The target was a PqqA binding protein from Acetobacteraceae, or possibly one domain of it. Its site combined helical surface with adjoining loops, and the binder was a nanobody.

Target sequence: MSDAPVFVTESSVLAFARGYRLQHDRVRDVWLIQAPEKAFVTEGTAPHILRLVDGERSVGSLIDELARRFSAPREIIASDVLALLSDLTAKGVLRA

Starting nanobody: EVQLVESGGGLVQAGGSLRLSCVASGISIEDSTLAWYRQPPGNERDWVATIKDEKLLYADSVKGRFTVSRDNAKNTLYLQMNSLEPEDTATYYCWDFLGAIWGQGTLVTVSS

The predicted pose of the binder on its target:
């Protein structure tokens, strides 16, 4: 029904939406997205990306850090990071 | 769940060739950002090559010698390694940027 999908850009500054946060389960050593009713386990690269979402740094700065951390070509990972962040924003997990 | 399984490593003389395979499940190779990394003995993991859609990128150290390709029907990523040098000795990993857990890797040993 939404006519305008959320398009996150490299200039965007994102934070977790009200009622959502990233939580470290120290026993299992996994990162969870805590939602109001339940928690979601994050896998793969998602927790590395989400730990950099702080409401202060731009997505561009976040991508720069990930490229350095993974020794990855920035231009390639930028599109994947933007797609992931846009999806989570559209789902109401993140906000601009 | 995403799973990537590397194979095709082995012992090869300098100047030789090997073809590595990475079979994927739980993702579509066609829609993914996939990469090869390698970890030389006692060293940090290094990026080798990345494929996304029709864009291919290679590290300078392998450009012209290594070729990435994929077979979407088999959901398999390949790394063709030619003109191998002892410095190419490493455990090679395939990797999906967003969803993958690192696999076990496949060891390539290039003897002089």
């Amino acid at each position: 029904m939404s006519d305008a999908p959320v398009f996150v850009t490299e200039s965007s500054v994102l934070a977790f939406a009200r009622g959502y946060r990233l939580q470290h389960d120290r026993v299992r050593d996994v990162w969870l997205i805590q939602a109001p009713e339940k928690a979601f386990v994050t896998e793969g690269t998602a927790p590395h990306i989400l730990r950099l979402v702080d409401g202060e740094r731009s997505v561009g700065s976040l991508i720069d850090e990930l490229a350095r951390r993974f020794s990855a070509p920035r231009e390639i990972i930028a599109s994947d990071v933007l797609a992931l962040l846009s999806d989570l924003t559209a789902k109401g997990v993140l906000r601009a | 769940e995403v799973q990537l399984v590397e194979s095709g490593g082995g012992l090869v003389q300098a100047g030789g060739s090997l073809r590595l395979s990475c079979v994927a499940s739980g993702i579509s190779i066609e829609d993914s950002t996939l990469a090869w990394y390698r970890q030389p003995p006692g060293n940090e993991r290094d990026w080798v090559a990345t494929i996304k859609d029709e864009k291919l990128l290679y590290a300078d150290s392998v450009k012209g010698r290594f070729t990435v390709s994929r077979d979407n029907a088999k959901n398999t990523l390949y790394l063709q390694m030619n003109s191998l040098e002892p410095e190419d000795t490493a455990t090679y990993y395939c990797w999906d940027f967003l969803g993958a857990i690192w696999g076990q890797g496949t060891l390539v040993t290039v003897s002089s």

All complexes were computed models, so every outcome was a prediction rather than a measurement. Numbering is sequential along each chain, not by an antibody scheme.

At the start, the nanobody's CDR3 lay against target Thr45, Phe70, Ile77, Asp80 and Val81. CDR2 covered target Pro73 and Ile76 and formed salt bridges to Glu75 and Asp80, with CDR1 and the framework adding contacts alongside. A script chose the changes, each applied to the current lead, initially the starting nanobody.

The first variant combined Thr50→Pro, Leu57→Met, Phe97→Val and Leu98→Tyr. In CDR2, Thr50 and Leu57 had touched target Ile76; in CDR3, Phe97 and Leu98 had hydrogen-bonded through their backbones to target Thr45. Predicted binding was reduced. No reliable pose emerged, and no single change could be blamed.

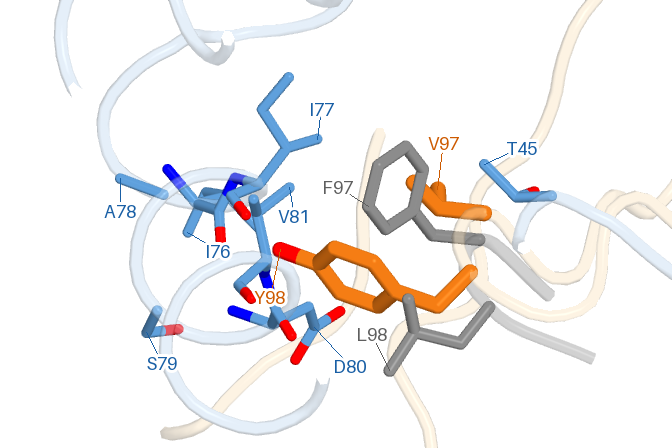
Leu98→Tyr and Phe97→Val on the earlier pose near target Thr45 and Asp80, with old side chains gray, new ones orange and target residues blue. These views use one predicted model apiece and draw its polar contacts as dashes; the text follows the consensus of the predictions, so the two can differ.

Ala100→Asn altered a CDR3 residue that had only grazed target Gly44. Predicted binding improved greatly, and this variant became the current lead. Asn100 rested against Gly44, probably because its longer side chain could reach the backbone that glycine leaves exposed.

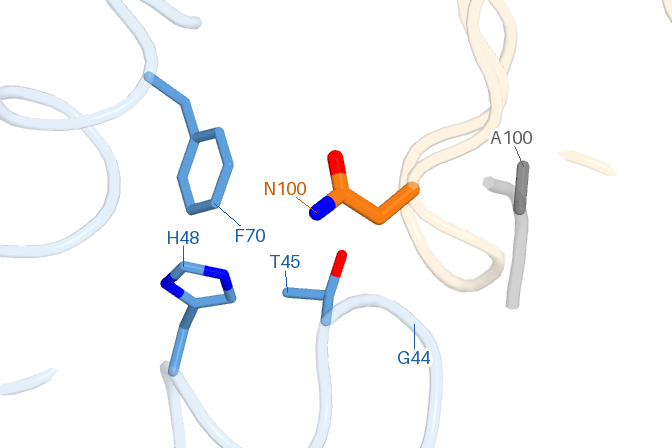
Ala100→Asn beside target Gly44 and Phe70.

Next came Trp95→Val and Gly99→Thr in CDR3, where Trp95 had lain against target Phe70 and Gly99 had brushed target Gly44 and Thr45. The variant was far inferior by the score and could not be placed confidently. Losing the aromatic pairing was a plausible cause, though threonine may also have strained the loop.

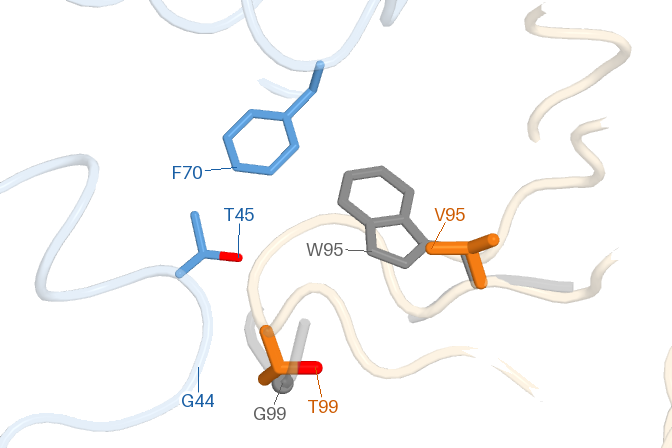
Trp95→Val and Gly99→Thr on the earlier pose near target Gly44 and Phe70.

Leu98→Met and Gly99→Ser changed a residue touching target Thr45 and Asp80 and its lightly engaged neighbor. Predicted binding improved, and both were carried forward. Their own contacts stayed the same, but binder Phe97 now also reached target Phe70, suggesting that the loop had settled more snugly.

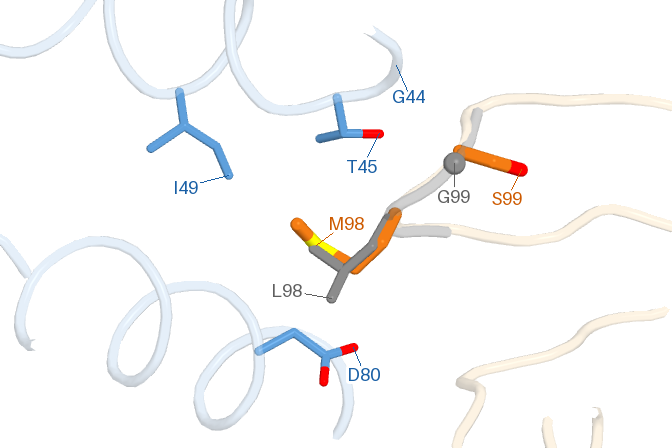
Leu98→Met and Gly99→Ser near target Thr45 and Asp80.

Met98→Val then replaced the methionine lying on target Asp80. This was inferior by the score. Val98 kept that contact and the backbone bonding to target Thr45, while binder Thr50 lost touch with target Pro73. The local contacts did not explain the result; a side chain branching next to the backbone may have suited the loop less well.

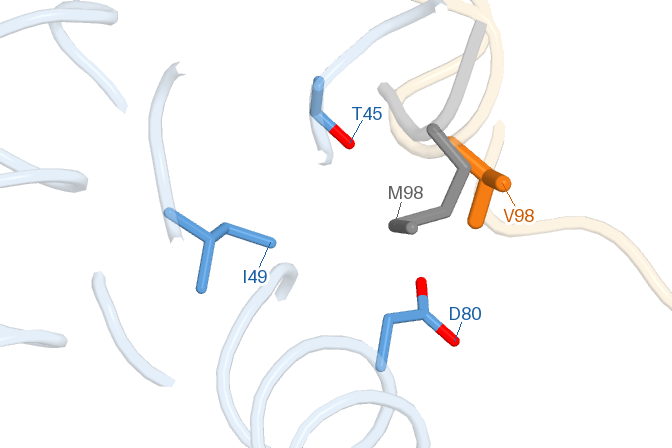
Met98→Val near target Thr45, Ile49 and Asp80.

Asp31→Thr, at a CDR1 position without stable contacts, accompanied Met98→Leu, Ser99→Gly and Asn100→Ala, which restored the original CDR3. In the current lead, Asn100 touched target Phe70 as well as Gly44. Predicted binding was sharply reduced. Ala100 met target Gly44 and Thr45, but neither it nor Phe97 reached Phe70, so the reversions seemed the likelier cause.

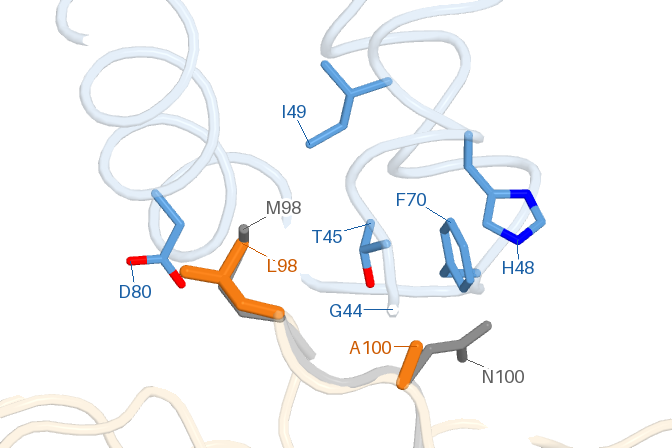
Met98→Leu and Asn100→Ala near target Gly44, Phe70 and Asp80.

Another variant carried Thr33→Asp, Leu57→Ile, Phe97→Leu and Asn100→Asp. Thr33, in CDR1, had hydrogen-bonded to target Asp80, and Phe97 had nestled against target Phe70, Ile77 and Val81. It proved far inferior by the score, with no dependable pose. Repulsion between binder Asp33 and target Asp80 may have compounded the loss of the ring.

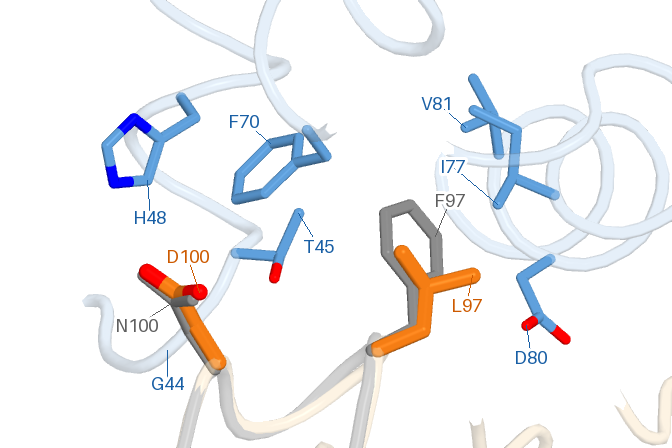
Phe97→Leu and Asn100→Asp on the earlier pose near target Gly44 and Phe70.

Leu57→Phe, Phe97→Ile, Ser99→Pro and Asn100→Ser altered the CDR2 contact with target Pro73, Glu75 and Ile76, along with the CDR3 stretch over target Gly44 and Thr45. Predicted binding was greatly reduced, and the placement was uncertain. Among several possible causes, proline might have distorted the hydrogen-bonded loop.

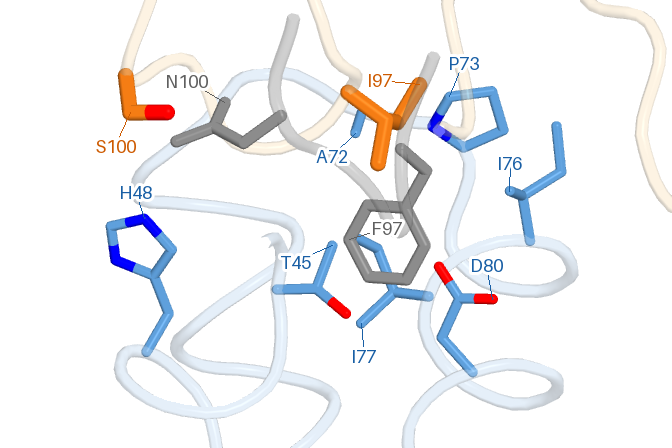
Phe97→Ile and Asn100→Ser near target Thr45, Ile77 and Asp80.

Thr33→Ile and Phe97→Gly changed two residues that had both contacted target Asp80. The pair was far inferior by the score and gave no trustworthy complex. Isoleucine lacks threonine's hydroxyl and glycine has no side chain, so both a hydrogen bond and hydrophobic packing were probably lost.

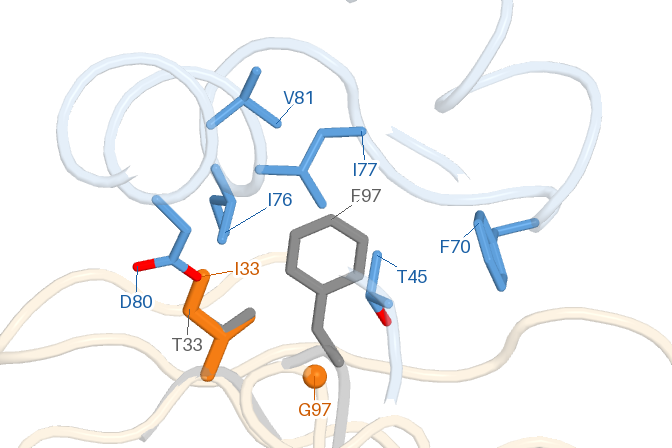
Thr33→Ile and Phe97→Gly on the earlier pose near target Ile76, Ile77 and Asp80.

Phe97→Leu was tried alone, replacing the ring that had spanned target Thr45, Phe70, Ile77, Asp80 and Val81. Predicted binding was reduced. Leu97 kept the backbone bond to Thr45 and still touched Asp80, but no longer packed against the others. Leucine, although hydrophobic, seemed too small to cover this patch.

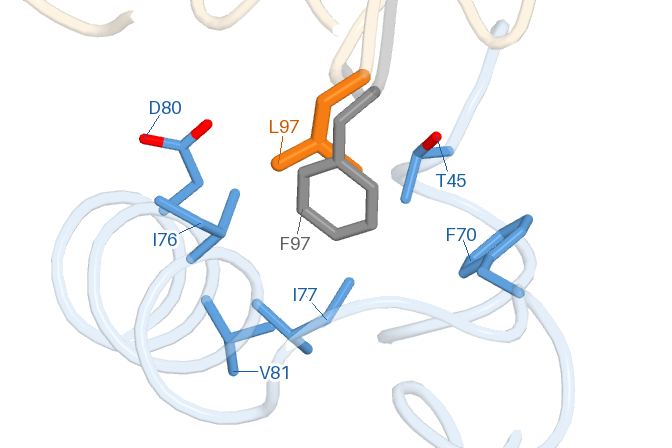
Phe97→Leu among target Phe70, Ile77 and Val81.

Phe97→Leu, Met98→Gly, Ser99→Ile and Asn100→Lys rewrote the segment that had lain across target Gly44, Thr45, Phe70 and Asp80. The result was far inferior by the score. Without a credible pose the cause stayed unclear, though smaller residues at 97 and 98 would have offered less packing surface.

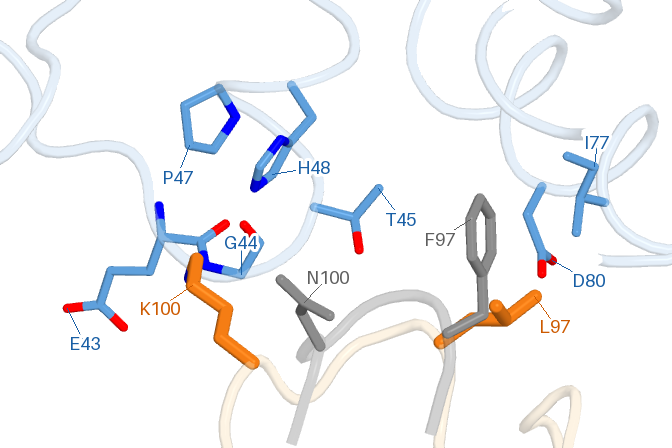
Phe97→Leu and Asn100→Lys on the earlier pose near target Gly44, Thr45 and Asp80.

Thr50→Met and Leu57→Val, at positions touching target Pro73 and Ile76, were joined by Phe97→Leu and Asn100→Trp, at positions touching target Phe70. A large reduction in predicted binding followed, with no well-defined complex. The missing ring at 97 and the bulk at 100 were both possible reasons.

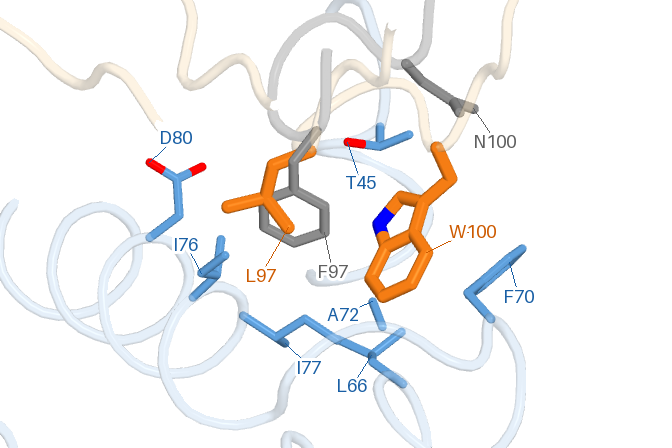
Phe97→Leu and Asn100→Trp near target Thr45, Phe70 and Ile77.

Ser99→Thr and Asn100→Leu changed the two residues beside target Gly44. Predicted binding was much reduced, and the pose was uncertain even with Phe97 intact. Leucine is close to asparagine in size, so polarity at 100 may have mattered, but threonine at 99 could equally have been responsible.

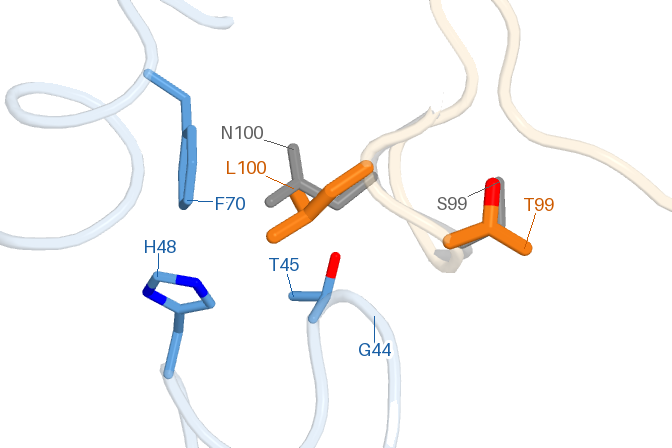
Ser99→Thr and Asn100→Leu near target Gly44, His48 and Phe70.

Phe97→Tyr added a hydroxyl to the ring lying against target Phe70, Ile77 and Val81. This change alone was far inferior by the score and left no reliable pose. The largely nonpolar patch probably offered the hydroxyl neither room nor a hydrogen-bond partner.

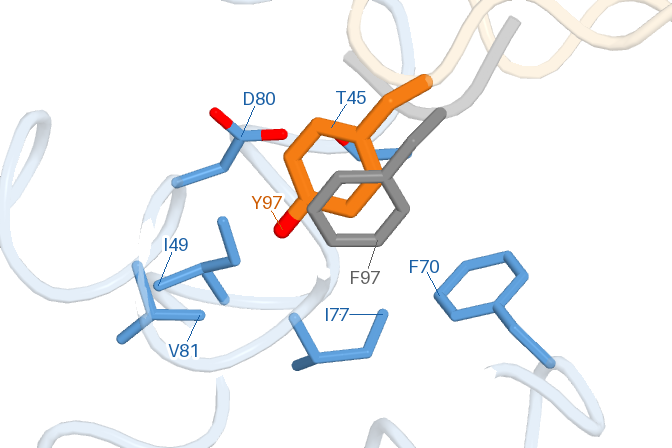
Phe97→Tyr among target Phe70, Ile77 and Val81.

Thr33→Ile, Phe97→Leu, Met98→Glu and Ser99→Asp came together, the first three at positions that had touched target Asp80. Predicted binding was strongly reduced, and the nanobody could not be positioned with confidence. New negative charges near that aspartate plausibly added to the cost of losing Phe97.

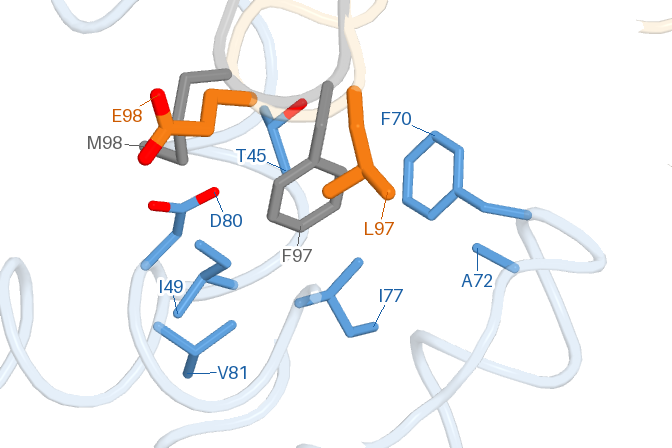
Phe97→Leu and Met98→Glu on the earlier pose near target Thr45 and Asp80.

Leu57→Met, Phe97→Tyr, Ser99→Asn and Asn100→Asp affected the CDR2 contact around target Pro73 and the CDR3 contacts around target Gly44 and Phe70. By the score this variant was far inferior, again without a convincing pose. Given its effect alone, the tyrosine may have been enough to explain this.

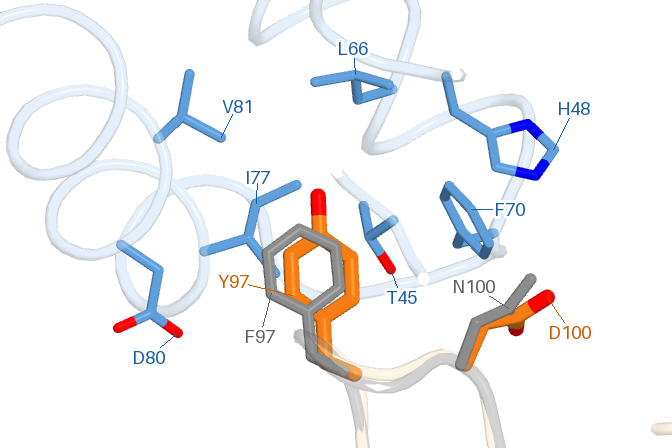
Phe97→Tyr and Asn100→Asp on the earlier pose near target Thr45 and Phe70.

Ile29→Val and Glu30→Gly, at CDR1 positions with no lasting contact, were combined with Thr50→Met and Leu57→Ile, where both old residues had touched target Pro73 and Ile76. Predicted binding improved, and all four were kept. Met50 additionally reached target Ala72, Ile57 retained leucine's partners, and the CDR1 pair stayed unengaged. Methionine's longer nonpolar side chain was a likely contributor, although no variant isolated it.

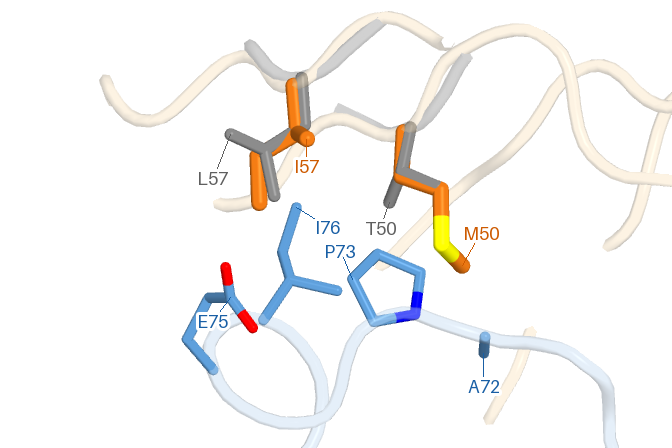
Thr50→Met and Leu57→Ile near target Ala72, Pro73, Glu75 and Ile76.

That variant was the best overall, far superior to the start by the score and with a confidently modeled interface. It carried Ile29→Val, Glu30→Gly, Thr50→Met, Leu57→Ile, Leu98→Met, Gly99→Ser and Ala100→Asn.

Final nanobody: EVQLVESGGGLVQAGGSLRLSCVASGISVGDSTLAWYRQPPGNERDWVAMIKDEKLIYADSVKGRFTVSRDNAKNTLYLQMNSLEPEDTATYYCWDFMSNIWGQGTLVTVSS

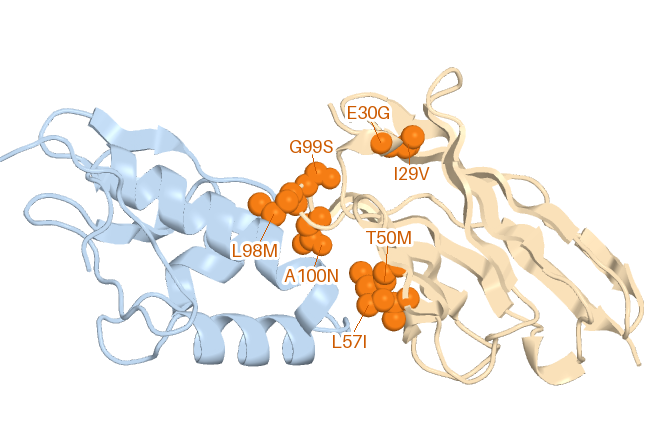
The final complex, with the target pale blue, the binder pale orange and side chains differing from the start as orange spheres.

The predictions favored a binder with phenylalanine at 97, covering target Phe70, Ile77 and Val81, while the backbone at 97 and 98 hydrogen-bonded to target Thr45. They favored asparagine at 100 against target Gly44, the only isolated change that improved predicted binding, with Met98 and Ser99 as a pair beside it. In CDR2, the preferred design laid nonpolar Met50 and Ile57 over target Pro73 and Ile76. It also retained binder Thr33 and Lys52 as polar and positive partners for target Asp80, aromatic Trp95 and Tyr37 at target Phe70, and Trp47 on target Pro73, though none of these was tested alone.

The clearest things to avoid were tyrosine or a smaller aliphatic residue at binder position 97, and valine at 98. On the weaker evidence of combined changes, the predictions also disfavored acidic side chains near target Asp80, loss of binder Trp95 or Thr33, and replacement of Asn100.